Researcher: The target is a DUF6415 family natural product biosynthesis protein from Streptomyces, and the binder is a 79-residue minibinder.

Target sequence: MSTTARGIPDAEAGALPIDLAVMREAAARMPAEGGGAPLSDEDLETLRLQLREHLALLVPAVEAAADGLPEGGEARRSARAFVFAARAHLRLGRGDTRLVRLSVVRKLADSVRTLCGHLERMAAS

Starting design: MSDDELFEAVVERLAEWLRENRGEEAAEQFRRHARKLAGIEDLEERFGRADLIVDEISPEAPKKLYLFPYDLAEERARA

The predicted pose of the binder on its target:
């Protein structure tokens, strides 16, 4: 089904703004190298849900921006590959043990940082 | 190639990376755990879980390993 020709513009008119600073701050609570402040199980679960919400916005934004890049180009391939990875990470559950829960949140945080970088680079080009 | 065949190709590519960088035991451990994922219908979930297993065996494995599933999925789409 298509919207009428006189319809309201679709994604652009309804798109929520992407706030990279907010998303990066959330991801920084789970550093890539480890060694950040320990999180309680409750705070870890809150962060997991928060990062999932950020990815729900980042994934379509990066995918849409990548569609504007040259087919066959490395930048487009890289952006689309990391969107693919982020979708896979979004399919993960919470985790049964604390070690698995930490790993899941680290993967989500890595995806947030990576996709923020892609979006920022594509905007600066 | 079916979803099962695609996933197996990804598993073998990841296992080969582990063999080269961590040794045969790491690769065999990965294959053993990845086989348990065969019952998961959703392919994206299978990839995500396989990625967690790689991370467990080889902490901080390079992020470029995420390209293997994407490259193979793209090859299937073109076939």
């Amino acid at each position: 089904m298509s919207t009428t020709a006189r319809g309201i513009p679709d994604a652009e008119a309804g798109a929520l703004p992407i706030d990279l600073a907010v998303m990066r701050e959330a991801a920084a609570r789970m550093p890539a190298e480890g060694g950040g402040a320990p999180l309680s199980d409750e705070d870890l679960e809150t962060l997991r849900l928060q990062l999932r919400e950020h990815l729900a916005l980042l994934v379509p934004a990066v995918e849409a921006a990548a569609d504007g890049l040259p087919e066959g180009g490395e930048a487009r391939r890289s952006a689309r590959a990391f969107v693919f990875a982020a979708r896979a990470h979004l399919r993960l559950g919470r985790g049964d043990t604390r070690l698995v829960r930490l790993s899941v949140v680290r993967k989500l945080a890595d995806s947030v940082r990576t996709l923020c970088g892609h979006l920022e680079r594509m905007a600066a080009s | 190639m079916s979803d099962d065949e695609l996933f197996e190709a990804v598993v073998e590519r990841l296992a080969e990376w582990l063999r080269e960088n961590r040794g045969e035991e790491a690769a065999e451990q990965f294959r053993r755990h990845a086989r348990k994922l065969a019952g998961i219908e959703d392919l994206e979930e299978r990839f995500g879980r396989a990625d967690l297993i790689v991370d467990e065996i080889s902490p901080e494995a390079p992020k470029k390993l995420y390209l293997f599933p994407y490259d193979l999925a793209e090859e299937r789409a073109r076939a």

How does this design sit on the target?

Modeller: It uses its third and fourth helices. On helix 3, binder E44 and E45 lie against target R91, which also forms a salt bridge with D42 in the binder's preceding loop. Binder D51 and D55 pair with target K107, and binder L52 rests on target L92, S103 and V104. On helix 4, binder Y66 meets target F82, A85 and H89, while binder D71 pairs with target R77. Binder F47, P69, Y70 and A73 surround target F84. These structures and all the binding changes we discuss are computed predictions, not experimental observations.

Researcher: With that as the working design, what does E45L do?

Modeller: It is expected to reduce affinity. Binder E45 lies against target R91, and leucine keeps that contact while reaching target L92. Losing a negative charge beside the arginine may cost more than the added hydrophobic contact returns.

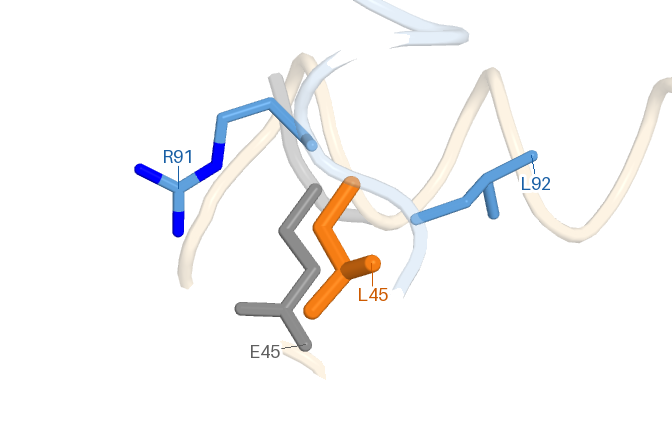
Binder E45L near target R91 and L92, with the old side chain gray, the new one orange and target residues blue. Throughout, dashed lines are the polar contacts of just the one model drawn; some don't hold up in repeat predictions, and the text doesn't count them.

Researcher: What about E44G/G48A, both in helix 3?

Modeller: This pair is expected to reduce affinity too. Binder A48 settles against target A88, H89 and L92, where glycine only grazed the surface, but G44 gives up the glutamate's packing against target R87 and R91. Glycine can also destabilize a helix, though this variant cannot separate the two replacements.

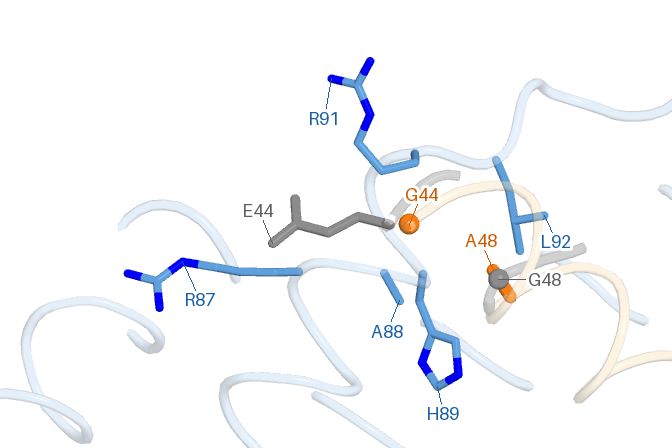
Binder E44G/G48A with target R87, A88, H89, R91 and L92.

Researcher: And E44V/G48H at the same positions?

Modeller: That is expected to reduce affinity greatly. The binder sits differently, with V44 on target A88 and L92, and H48 against target L92, S103 and K107, hydrogen bonding to S103. Histidine may not fit where glycine sat, although valine could contribute to the shift.

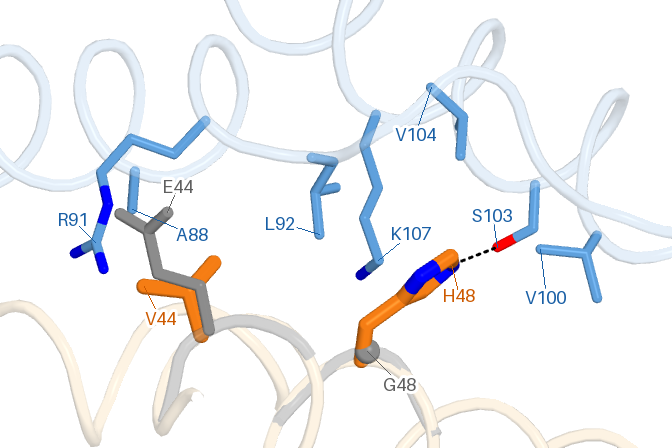
Binder E44V/G48H, with the old binder laid onto the new pose, beside target A88, R91, L92, S103 and K107.

Researcher: How does L52V/K63L fare?

Modeller: It is expected to reduce affinity sharply. Binder V52 keeps target L92 and picks up V100, but loses S103 and V104. On helix 4, position 63 trades target F82 for D110, putting leucine beside a charge. Binder D55 and E56 gain contacts, while Y70 loses target R80. Either replacement could be responsible.

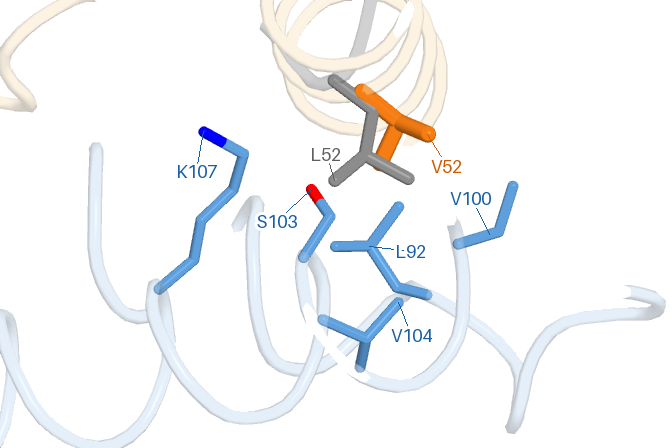
Binder L52V with target L92, V100, S103, V104 and K107.

Researcher: What happens with E44L?

Modeller: Affinity is expected to stay about the same. The leucine keeps target R91 and exchanges R87 for F84 and A88. Hydrophobic packing plausibly offsets the loss of an acid near the arginines. The starting sequence remains the working design.

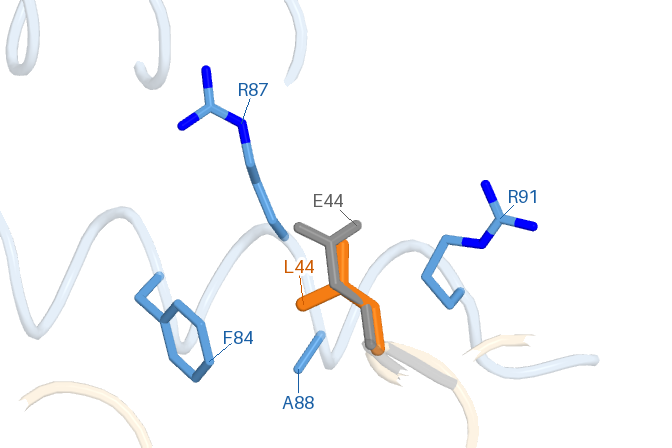
Binder E44L with target F84, R87, A88 and R91.

Researcher: And E60T?

Modeller: It is expected to leave affinity essentially unchanged, and is not kept. Binder position 60 lies in the loop between helices 3 and 4, where neither side chain makes lasting contact with the target.

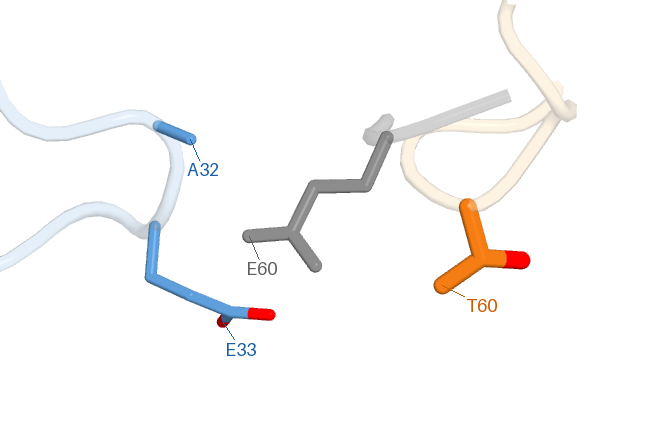
Binder E60T with target A32 and E33.

Researcher: What does L67M do on helix 4?

Modeller: This replacement is expected to reduce affinity. Binder L67 only brushes target R77, A81 and F82, whereas methionine rests more firmly on A81. The contacts do not explain the loss.

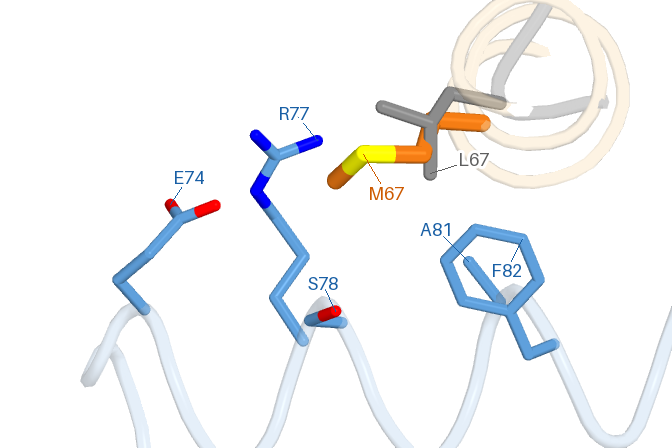
Binder L67M with target E74, R77, S78, A81 and F82.

Researcher: How about G48W?

Modeller: Tryptophan is expected to reduce affinity greatly. Binder G48 sits just within reach of target A88 and L92, and with tryptophan there the binder has no reliable predicted placement. The likely reason is that a bulky ring keeps the helices from approaching closely.

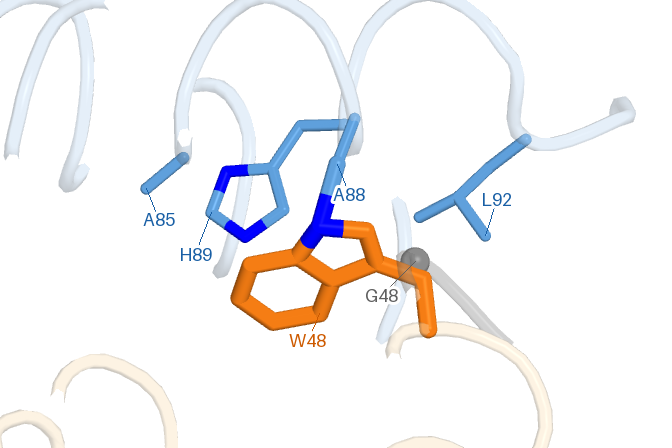
Binder G48W with target A85, A88, H89 and L92.

Researcher: What about E44L/D55S?

Modeller: Together they are expected to enhance affinity, and this variant becomes the working design. Binder L44 again covers target F84, A88 and R91. Further along helix 3, S55 hydrogen bonds to target K107 in place of the aspartate's salt bridge. Binder K63 also gains a hydrogen bond to target T114, and binder L67 now leans on target R77.

Since E44L alone makes little difference, the gain points to D55S or to the combination. With binder D51 already pairing with target K107, a small neutral partner may suit that lysine better than another acid.

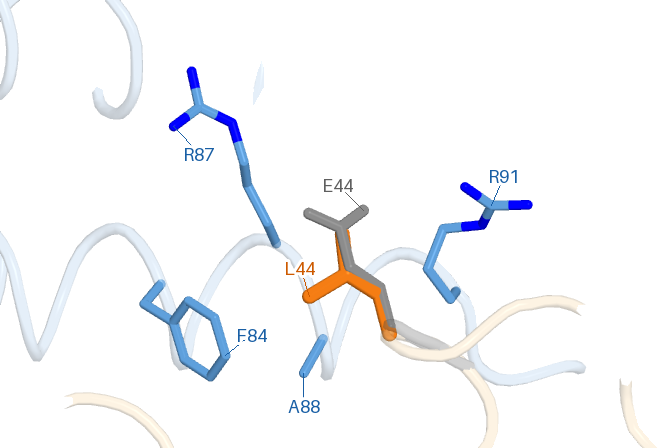
Binder E44L, from E44L/D55S, with target F84, R87, A88 and R91.

Researcher: How does E45L behave in this working design?

Modeller: Here it is expected to reduce affinity severely. Binder E45 now only skims target R91, yet the leucine variant cannot be placed with confidence. So light a contact does not explain so large an effect, but with E44 gone, the remaining negative charge near that arginine may matter more.

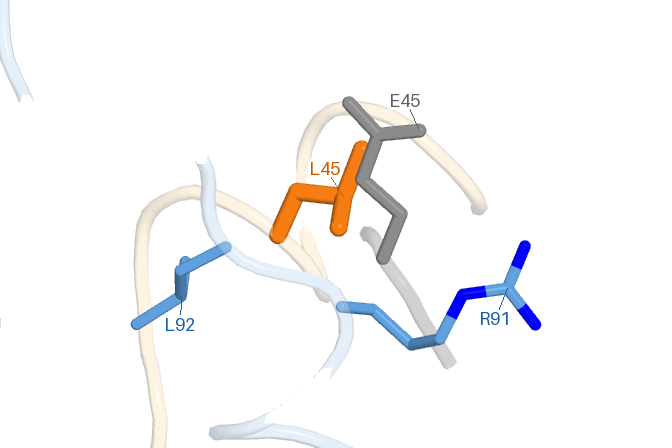
Binder E45L, laid onto the earlier design's pose, with target R91 and L92.

Researcher: And G48A by itself?

Modeller: No appreciable change in affinity is expected, so glycine stays. Alanine adds packing against target A88, H89 and L92, but binder L52 loses target V104 and binder P69 loses target F84. A methyl group seems tolerable. That casts suspicion on E44G in the earlier pair, although the surrounding sequence differs.

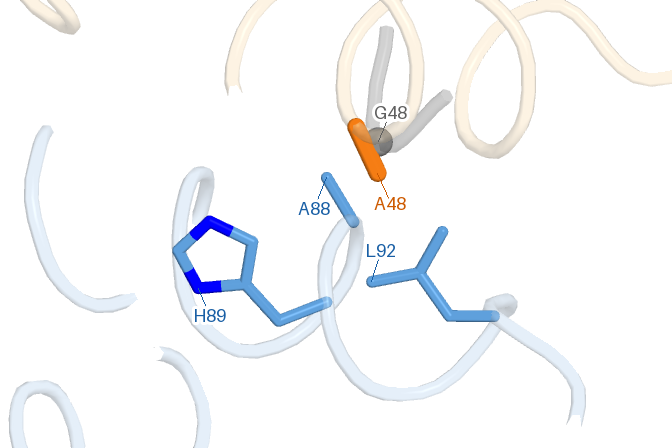
Binder G48A with target A88, H89 and L92.

Researcher: What does D51K do in helix 3?

Modeller: The charge reversal is expected to reduce affinity. Lysine still hydrogen bonds to target H89 and lies against target K107, but the salt bridge is gone. Binder L67 gains packing, while Y66 and P69 lose some. Putting like charges together probably accounts for the decline.

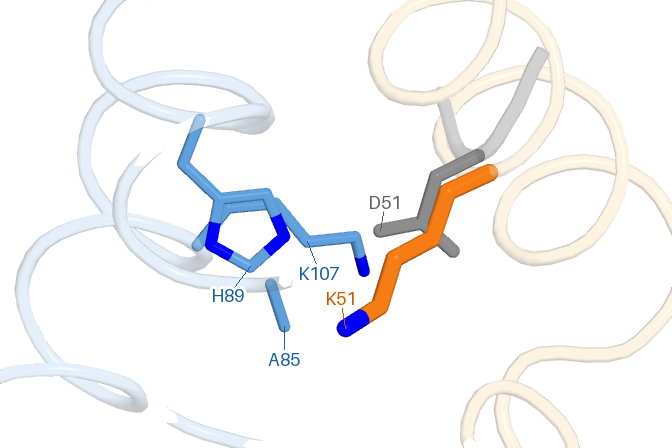
Binder D51K with target A85, H89 and K107.

Researcher: How does E45D fare?

Modeller: It is expected to reduce affinity greatly, and no dependable binding arrangement emerges. The glutamate's faint contact with target R91 offers little explanation. Aspartate keeps the charge, so charge alone cannot be what binder position 45 needs. Glutamate's longer reach or greater preference for helices may also count.

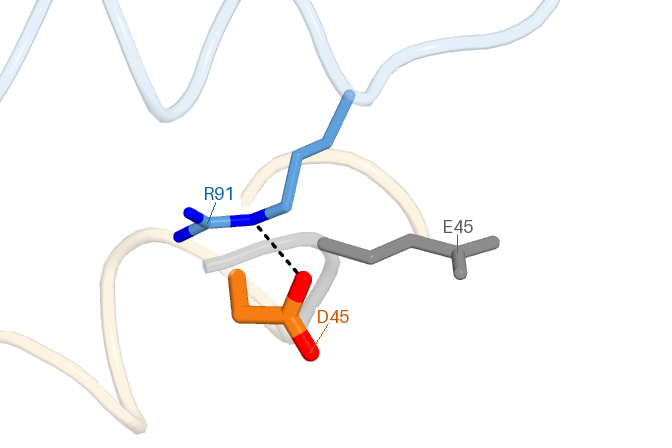
Binder E45D with target R91.

Researcher: And D42E, in the loop before helix 3?

Modeller: This too is expected to reduce affinity steeply. Binder D42 forms a salt bridge with target R91, whereas the glutamate variant's position on the target is uncertain. The shorter acid may suit the geometry of that bridge, or help cap the start of the helix.

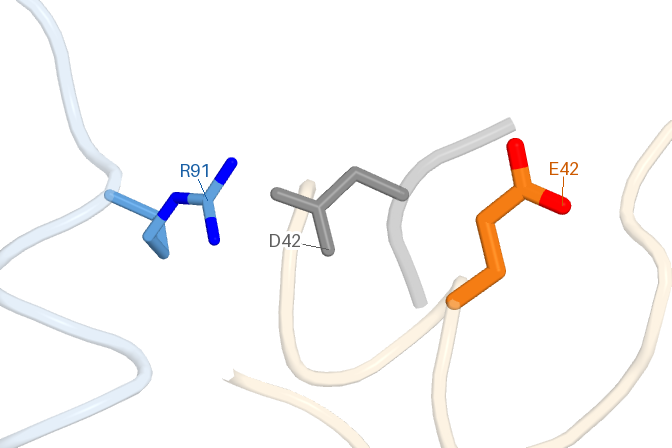
Binder D42E, laid onto the earlier design's pose, with target R91.

Researcher: What about G48Y/L67D?

Modeller: The pair is expected to reduce affinity greatly. Binder G48 lies close to target A88 and L92, and binder L67 against target R77, but the variant finds no convincing fit. Crowding by tyrosine would agree with G48W, though the aspartate may share the blame.

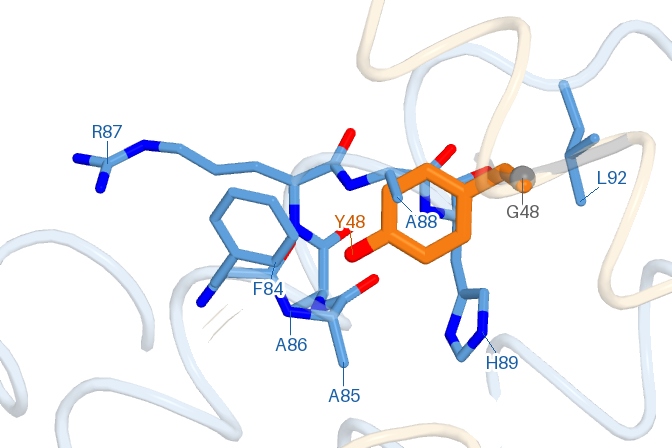
Binder G48Y, laid onto the earlier design's pose, with target F84, A85, A88, H89 and L92.

Researcher: What does Y66W do on helix 4?

Modeller: It is expected to enhance affinity and joins the working design. Before the replacement, binder Y66 rests only on target A85. Tryptophan spreads across target F82, F84, A85, A88 and H89. Its broader ring probably covers this largely nonpolar patch better, outweighing the lost hydrogen bond between binder K63 and target T114.

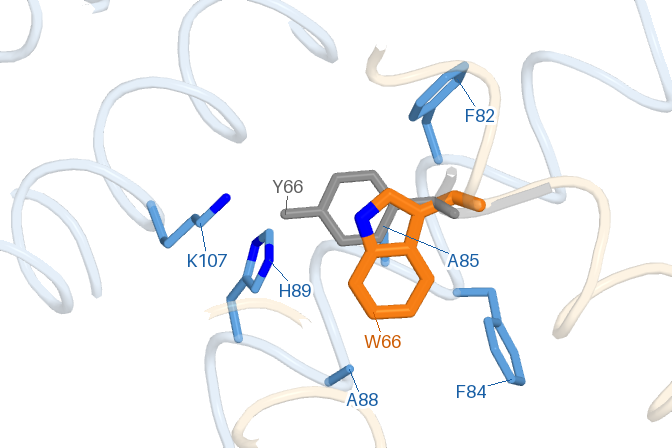
Binder Y66W with target F82, F84, A85, A88, H89 and K107.

Researcher: Which design comes out best overall?

Modeller: The one carrying E44L/D55S/Y66W. Together these replacements are expected to enhance affinity greatly over the start, and the interface is predicted with confidence.

Final design: MSDDELFEAVVERLAEWLRENRGEEAAEQFRRHARKLAGIEDLLERFGRADLIVSEISPEAPKKLWLFPYDLAEERARA

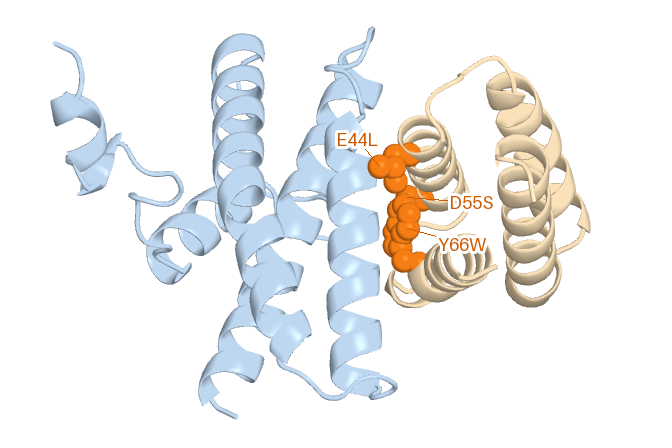
The whole final complex, with the target pale blue, the binder pale orange and the side chains changed by E44L/D55S/Y66W as orange spheres.

Researcher: So what does this target want from a binder?

Modeller: The predictions favor a hydrophobic center bordered by polar partners for the target's basic residues. In the center, they favor a broad aromatic, tryptophan, at binder position 66, with binder L44, F47, Y70 and A73 joining it around target F84. Binder L52 covers target L92 and V104 nearby.

At the edges, they favor acids: binder D42 for target R91, D51 for target K107 and H89, and D71 for target R77, though that last role rests on the modelled structure alone. Target K107 also accepts a small hydrogen-bonding serine at binder position 55, favored in combination with L44.

Binder position 48 should stay as small as glycine or alanine. The predictions argue against rings there, a positive charge at 51 and methionine at 67. They also favor keeping binder D42 and E45 exactly as they are, since even exchanging one acid for the other is expected to reduce affinity greatly.